Varying a Helical Minibinder Against a Flavobacterium Domain

A phenylalanine presents its aromatic ring from a loop of the target, a carboxypeptidase regulatory-like domain-containing protein from an unclassified Flavobacterium. Around it, loops and strands offer an 86-residue minibinder a mixture of nonpolar side chains, backbone groups and charges. All structures and binding outcomes described here are computed predictions, and experiments might show something different.

Target sequence: MFRILLFFLISALSFSQTHTITGVISDAINKPLESANIIAKPLQEKANLKFAIEDNKGRYRLELDKGVKYEITVSYIRFVEEILFLEPNSTFATYDFKLKPTG

Starting binder: SIKTFLLNSIQLLRAVTPIVVDDPGKKREWMRKLDEYERAVEEHPDKLEELADQIGDLIAEMARHYPAFYAVRAAFERAKRRALAQ

Folding the sequences together gives this model.
Amino acid sequence: MFRILLFFLISALSFSQTHTITGVISDAINKPLESANIIAKPLQEKANLKFAIEDNKGRYRLELDKGVKYEITVSYIRFVEEILFLEPNSTFATYDFKLKPTG
Amino acid sequence: SIKTFLLNSIQLLRAVTPIVVDDPGKKREWMRKLDEYERAVEEHPDKLEELADQIGDLIAEMARHYPAFYAVRAAFERAKRRALAQ
Repeated sequence: MFRILLFFLISALSFSQTHTITGVISDAINKPLESANIIAKPLQEKANLKFAIEDNKGRYRLELDKGVKYEITVSYIRFVEEILFLEPNSTFATYDFKLKPTG
Repeated sequence: SIKTFLLNSIQLLRAVTPIVVDDPGKKREWMRKLDEYERAVEEHPDKLEELADQIGDLIAEMARHYPAFYAVRAAFERAKRRALAQ
């Protein structure tokens, strides 16, 4: 009976568990890019798009589903997009992005 | 600045719309409106609060057709309040 309850607990945590990524979005000289966009597009059909709008001095916070592979696109007006392919494997991780102007 | 916030928000919507919207007519219509709003934001810095409200209304329209835009609307309205509050 105890092992069955523990199994249900683990299963429930797995279904509701998310992975948080945070970091700083800046230009090449570490100036924060406030209001930058972060879009996590799932690479599988049954998962939902995730996104965030940064407005805390270049800091963002994005909640991702465990076990889902994402194409993460970081964008800011008049800057070249940055792309990261990520399958979240920890509860918290930090990813910083440095963007270059388009021209 | 509210101008940068609006331009970035339009860019977000331009990126998300072709992923979410499967109707070619709605996709074209909304992409054209986003281009018009981008131009308006650049050309009318004296009307940025009004343009922010109009872009919010467009996102609400998108959400009525495609529920994925409800989360976009919530994030936009929250960030708009921060941008306007200074």

The binder meets the target mainly through two helices. Helix 1 runs from target Tyr76 and Ile77, past Asn37, to Leu49, while helix 4 lies against the phenylalanine, Phe51, and extends to target Asp55. Each replacement is made in the binder, on the best design so far, and is carried forward only if the modelled interaction gets stronger.

1. The design p.Gln11Glu alters a helix 1 glutamine that hydrogen-bonds to target Ser75. The modelled interaction is about as strong as before, so Gln11 stays. Glutamate loses the bond and only grazes target Asn37 and Ile77, which suggests that this hydrogen bond contributes little by itself.

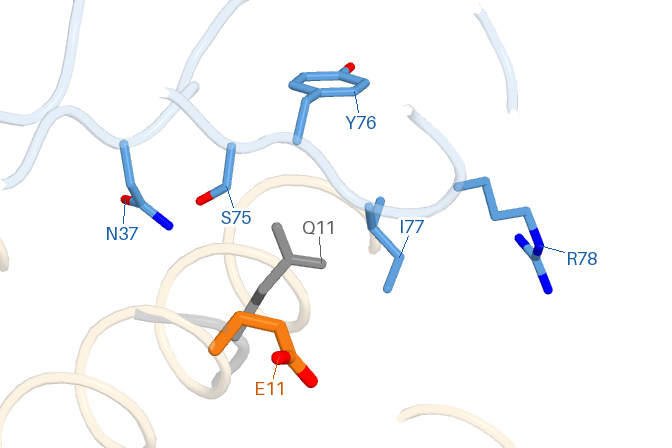
Replacement p.Gln11Glu, with the old side chain gray, the new one orange and target residues, including Asn37, Ser75 and Ile77, blue. Dashes in these pictures mark polar contacts in a single prediction; only those that persist from model to model count as bonds in the text.

2. In p.Leu12Thr, a small polar residue replaces a helix 1 leucine resting against target Asn37, Ile39 and Ile53. The modelled interaction holds steady, and leucine is retained. Threonine hydrogen-bonds to target Asn37 and touches Ile39 and Phe51. Elsewhere, binder Ile19 gains contact with target Lys41 while binder Leu7 leaves target Ile77, among other shifts, so gains and losses may cancel.

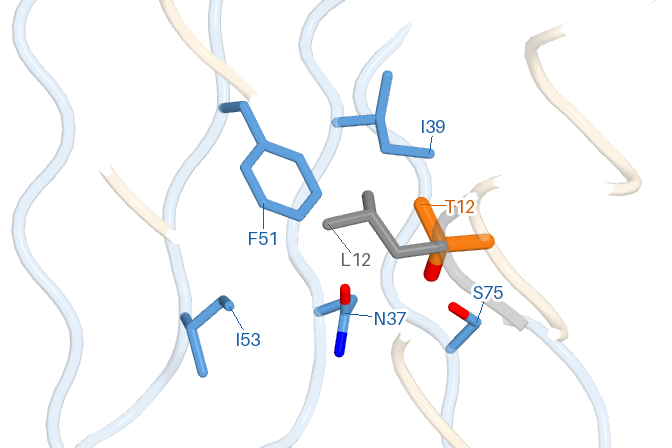
Replacement p.Leu12Thr beside target Asn37, Ile39, Phe51 and Ile53.

3. Binder Asn8, in helix 1, hydrogen-bonds to the backbone of target Ser35 and Ile77, lies against Tyr76, and bonds through its own backbone to target Asn37. With p.Asn8Trp, the modelled interaction gets much weaker, and the design is set aside. No reliable bound arrangement emerges. The indole is probably too bulky here, and it cannot both donate and accept hydrogen bonds as an amide does.

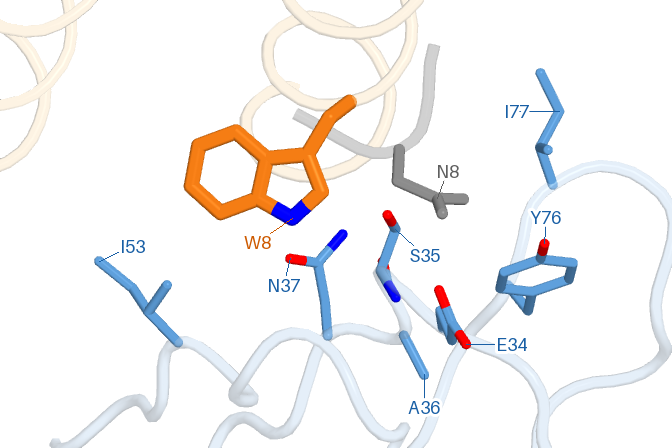
Replacement p.Asn8Trp with target Ser35, Asn37, Tyr76 and Ile77.

4. The replacement p.Ala79Arg lengthens a helix 4 residue that scarcely reaches target Ile53. The modelled interaction gets stronger, making this the best design so far. Arginine lies against target Ser35 and hydrogen-bonds to the backbone of Ala36. Its length apparently spans a gap that a methyl group leaves open.

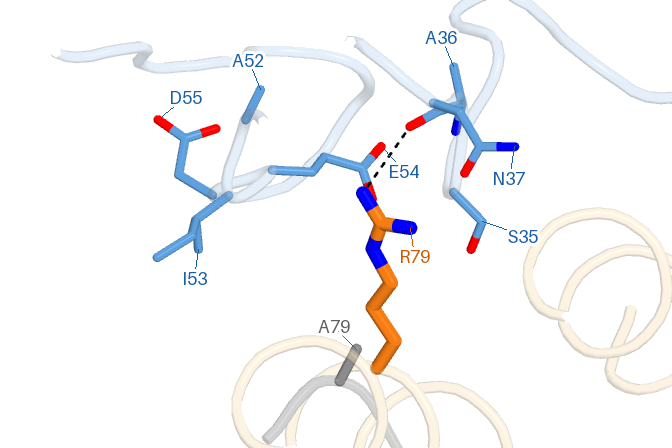
Replacement p.Ala79Arg near target Ser35, Ala36 and Ile53.

5. With p.Asn8Met, a flexible nonpolar chain replaces the amide that links the backbones of target Ser35 and Ile77. The result is a weaker modelled interaction, so Asn8 remains. Methionine touches target Ser35, Ala36, Asn37, Tyr76 and Ile77 and keeps the main-chain bond to Asn37, but both side-chain hydrogen bonds disappear. Broader packing seems not to repay their loss.

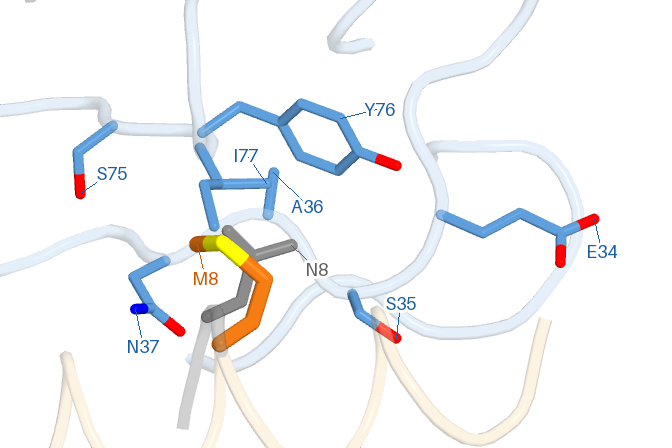
Replacement p.Asn8Met among target Ser35, Ala36, Asn37, Tyr76 and Ile77.

6. The design p.Arg79Trp exchanges the arginine contacting target Ser35 and Ala36 for a large aromatic residue. Little changes in the strength of the modelled interaction, and Arg79 is kept. Tryptophan settles against target Asp55, while binder Val20 and Ala68 gain contact with target Phe51 and binder Asn8 adds a hydrogen bond to target Ser35. A different large side chain can apparently compensate through different contacts.

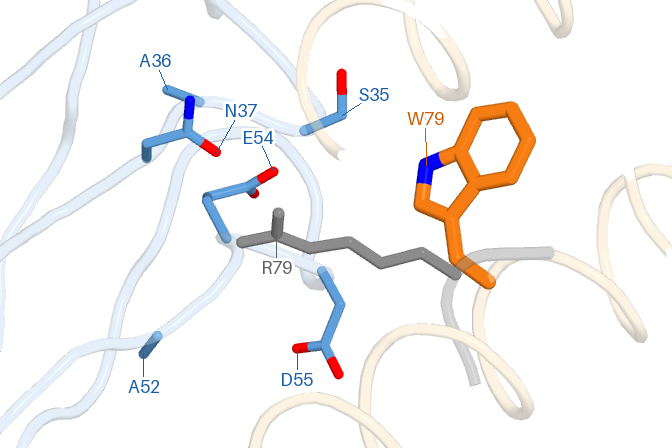
Replacement p.Arg79Trp with target Ser35, Ala36 and Asp55.

7. In helix 1, p.Phe5Met replaces a ring that only brushes target Ser35. The modelled interaction strengthens, and Met5 joins Arg79 in the best design so far. Methionine has equally little contact with Ser35, so its own contacts do not explain the gain. Binder Arg79, however, adds hydrogen bonds to target Asn37 and the Ser35 backbone, perhaps because the slimmer residue lets the surfaces settle differently.

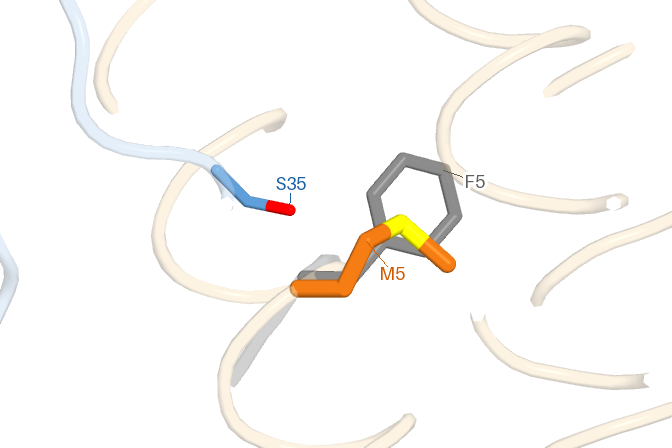
Replacement p.Phe5Met beside target Ser35.

8. Binder Ala71, in helix 4, rests on target Phe51, and p.Ala71Glu gives it a charged side chain. This leaves the modelled interaction essentially unchanged, and alanine stays. Glutamate hardly meets the ring, as might be expected of a carboxylate, but binder Leu12 now touches it and may offset the loss.

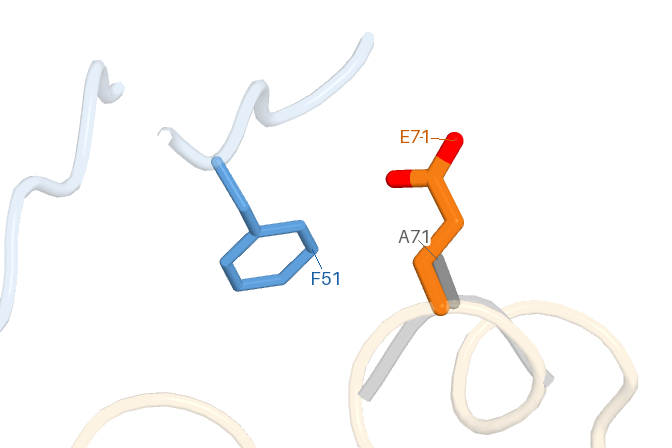
Replacement p.Ala71Glu beside target Phe51.

9. The replacement p.Arg78Ala trims a helix 4 arginine that skims target Ile53 and Glu54. The modelled interaction is neither clearly stronger nor weaker, so the replacement is not carried forward. Alanine makes no lasting target contact, suggesting that the arginine supplies little in this design.

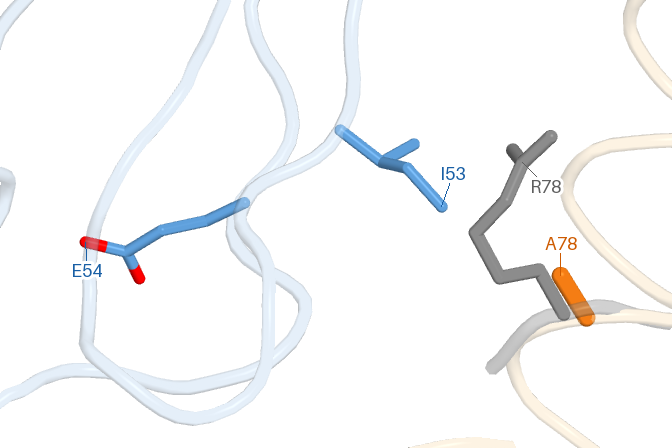
Replacement p.Arg78Ala near target Ile53 and Glu54.

10. In the best design so far, Arg82 of helix 4 forms a salt bridge with target Glu54, and p.Arg82Lys substitutes another positive residue. The modelled interaction stays level, and arginine remains. Lysine pairs with target Glu34 instead. With several acidic groups nearby, either basic side chain can probably find a partner.

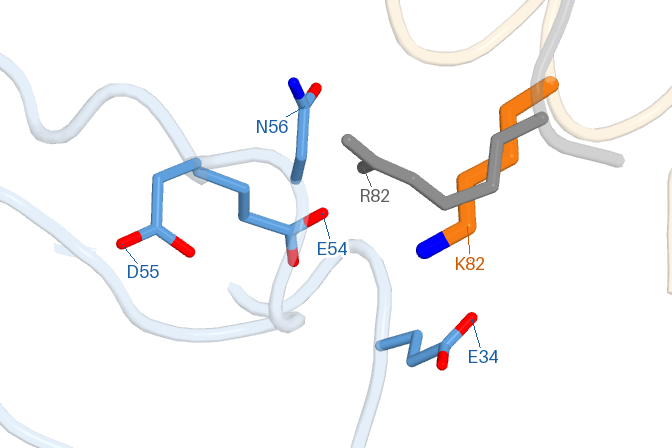
Replacement p.Arg82Lys with target Glu34, Glu54, Asp55 and Asn56.

11. The design p.Leu7Val shortens a helix 1 residue lying against target Ile77. Here the modelled interaction gets weaker, and Leu7 is retained. Valine still touches Ile77, and binder Leu12 gains target Phe51, but binder Gln11 loses its bond to target Ser75 and binder Glu42, in helix 2, loses its salt bridge to target Arg78. The shorter, beta-branched side chain may shift how this edge of the binder sits.

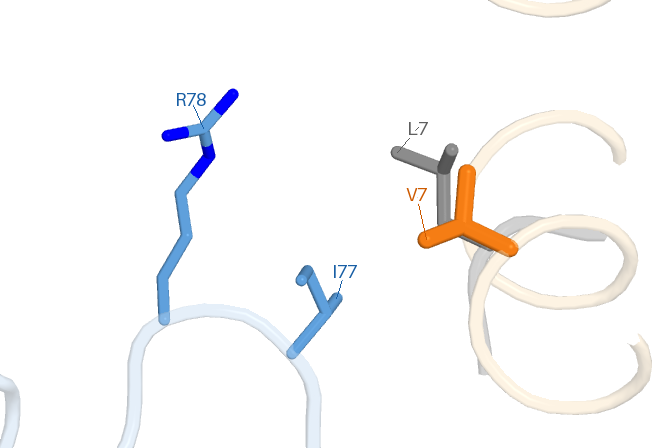
Replacement p.Leu7Val near target Ile77 and Arg78.

12. The replacement p.Asn8Trp returns, now alongside Met5 and Arg79, and again removes the amide bonded to the backbones of target Ser35 and Ile77. The modelled interaction becomes far weaker, so Asn8 stays. Once more the binder cannot be placed with confidence. The added contacts from helix 4 apparently cannot make up for tryptophan here.

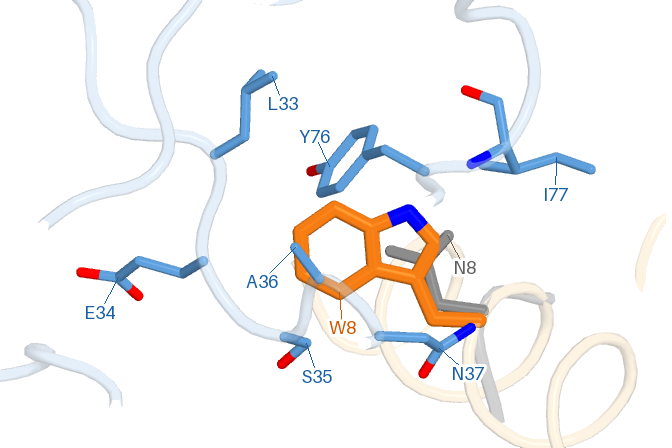
Replacement p.Asn8Trp, laid onto the earlier design's pose, with target Ser35, Asn37, Tyr76 and Ile77.

13. In p.Asn8Ile, the same asparagine, nestled among target Ser35, Tyr76 and Ile77, gives way to a branched hydrocarbon. A much weaker modelled interaction follows, and the design is dropped. Isoleucine keeps those neighbours and the main-chain bond to target Asn37 but forms no side-chain hydrogen bonds. Binder Thr4, Gln11 and Arg79 also lose contacts with target Tyr76, Ser75 and Ala36, respectively, although binder Ile19 gains target Lys41. Rigid branching may disturb the site more than flexible methionine does.

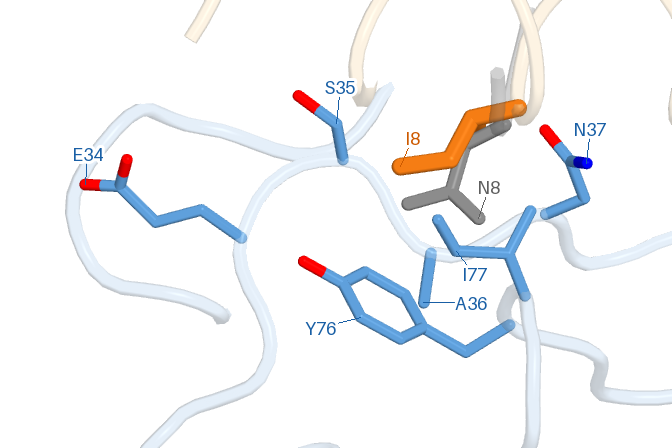
Replacement p.Asn8Ile among target Ser35, Ala36, Tyr76 and Ile77.

14. Binder Ala75, in helix 4, makes only glancing contact with target Phe51 at this stage. With p.Ala75Ile, the modelled interaction gets stronger, and this becomes the best design so far. Isoleucine packs against the ring, as do binder Leu12 and Val16, the latter leaving target Leu49. Binder Arg79 also gains a salt bridge to target Glu54. The added bulk plausibly completes a nonpolar cluster around Phe51 that draws on both helices.

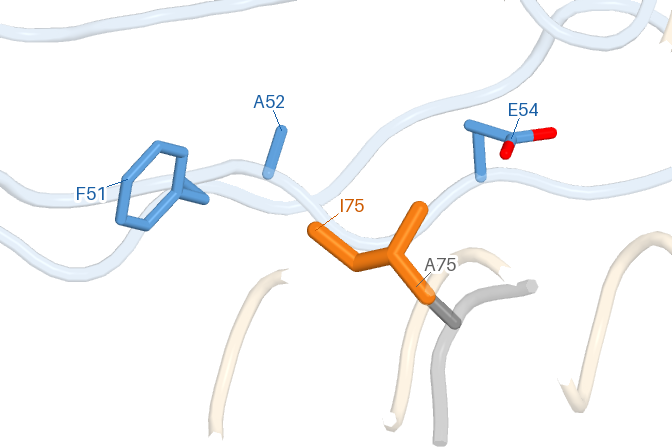
Replacement p.Ala75Ile with target Phe51, Ala52 and Glu54.

15. The design p.Val16Ala reduces a helix 1 residue now touching target Phe51. The modelled interaction remains comparable, and valine is kept. Alanine still reaches the ring, although binder Ala71 loses it and binder Arg82 no longer packs against target Glu34. Valine's extra bulk seems dispensable.

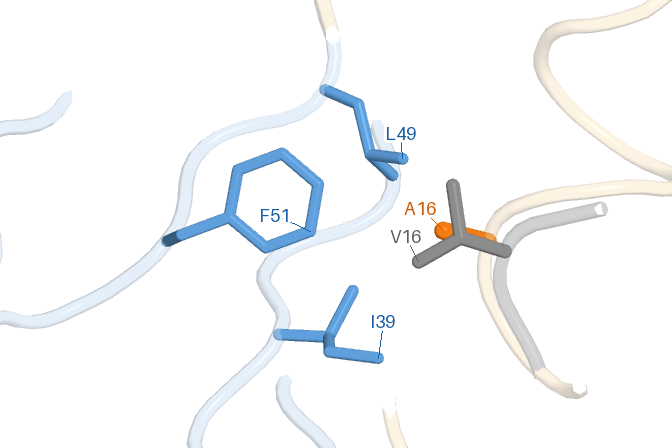
Replacement p.Val16Ala near target Ile39, Leu49 and Phe51.

16. Binder Arg79 now hydrogen-bonds to target Asn37 and the backbones of Ser35 and Ala36, and pairs with Glu54. Restoring the starting residue by p.Arg79Ala makes the modelled interaction much weaker, so arginine stays. Alanine has no stable target contact, binder Leu12 and Val16 move from target Phe51 to Ile53 and Leu49, and binder Arg78 loses a bond to the target Glu54 backbone. A long side chain here may therefore help position the wider interface.

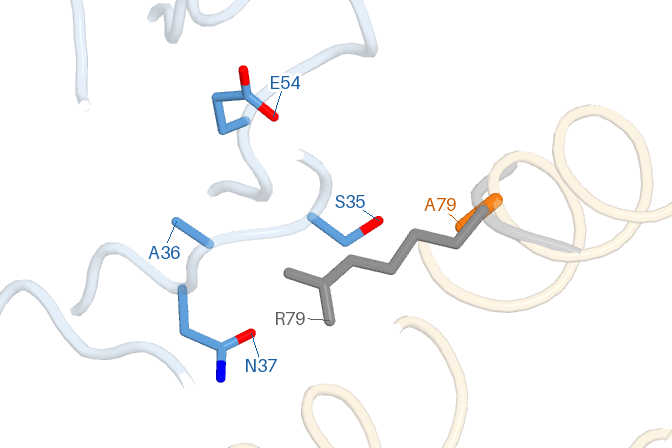
Replacement p.Arg79Ala with target Ser35, Ala36, Asn37 and Glu54.

17. In p.Ala71Leu, a larger nonpolar residue replaces the alanine against target Phe51. No clear change appears in the modelled interaction, and Ala71 remains. Leucine also touches the ring, while binder Arg82 loses its packing with target Glu34. Extra hydrocarbon may add little where neighbouring residues already cover Phe51.

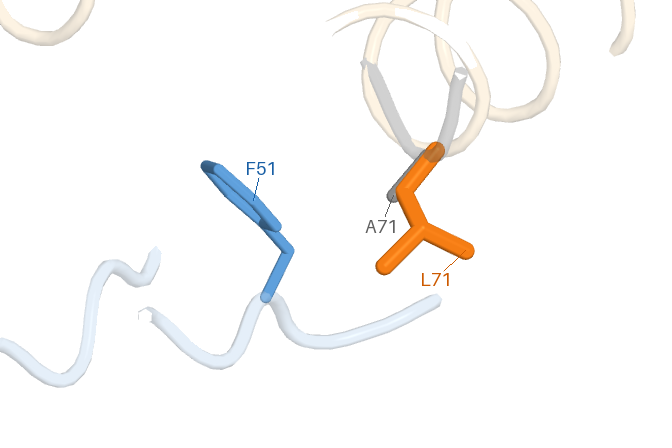
Replacement p.Ala71Leu beside target Phe51.

18. The replacement p.Ala71Ser adds a hydroxyl to that same alanine on target Phe51. The modelled interaction is again about equal, and serine is not adopted. It preserves the ring contact. Together with the glutamate and leucine designs, this suggests a tolerant position at the rim of the cluster.

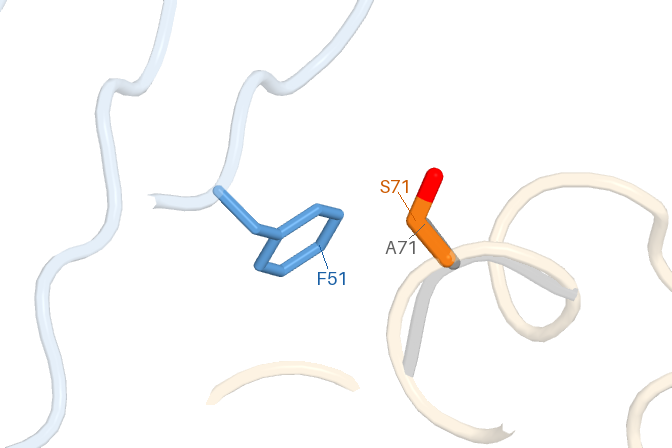
Replacement p.Ala71Ser beside target Phe51.

19. The design p.Arg79Gly removes the side chain that engages target Ser35, Ala36, Asn37 and Glu54. The modelled interaction weakens greatly, and Arg79 is retained. Glycine makes no persistent target contact, and binder Arg82 loses its packing against target Glu54 and Asp55. Glycine may also loosen the helix, but helix-friendly alanine suffers a large loss too, so missing reach is the likelier shared cause.

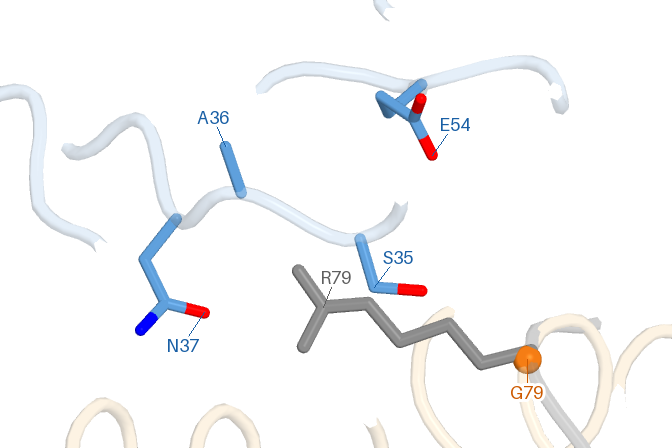
Replacement p.Arg79Gly near target Ser35, Ala36, Asn37 and Glu54.

The best design overall is design 14, p.Phe5Met + p.Ala75Ile + p.Ala79Arg. Its modelled interaction is much stronger than that of the starting binder, and its interface is predicted with confidence.

Final binder: SIKTMLLNSIQLLRAVTPIVVDDPGKKREWMRKLDEYERAVEEHPDKLEELADQIGDLIAEMARHYPAFYAVRAIFERRKRRALAQ

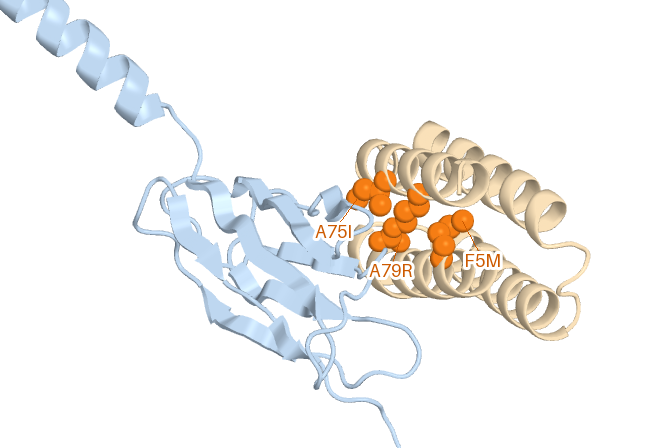
The whole final complex, with the target pale blue, the binder pale orange and side chains that differ from the start as orange spheres.

For this target, the predictions favor a binder anchored at positions 8, 75 and 79. Position 8 prefers asparagine, whose compact amide links the backbones of two target loops at Ser35 and Ile77. Position 79 calls for a side chain large enough to reach the target: arginine engages Ser35, Ala36, Asn37 and Glu54, although tryptophan does about as well in the one setting where it is tried. At position 75, nonpolar isoleucine is favored over alanine against target Phe51. In support, leucine is preferred to valine at binder position 7, and methionine to phenylalanine at position 5, the latter probably for indirect reasons.

Binder positions 11, 12, 16, 71, 78 and 82 tolerate the replacements examined, though only basic residues are compared at 82. The predictions argue against hydrophobic replacements at position 8, especially bulky or branched ones, against shortening Leu7 to valine, and against alanine or glycine at position 79.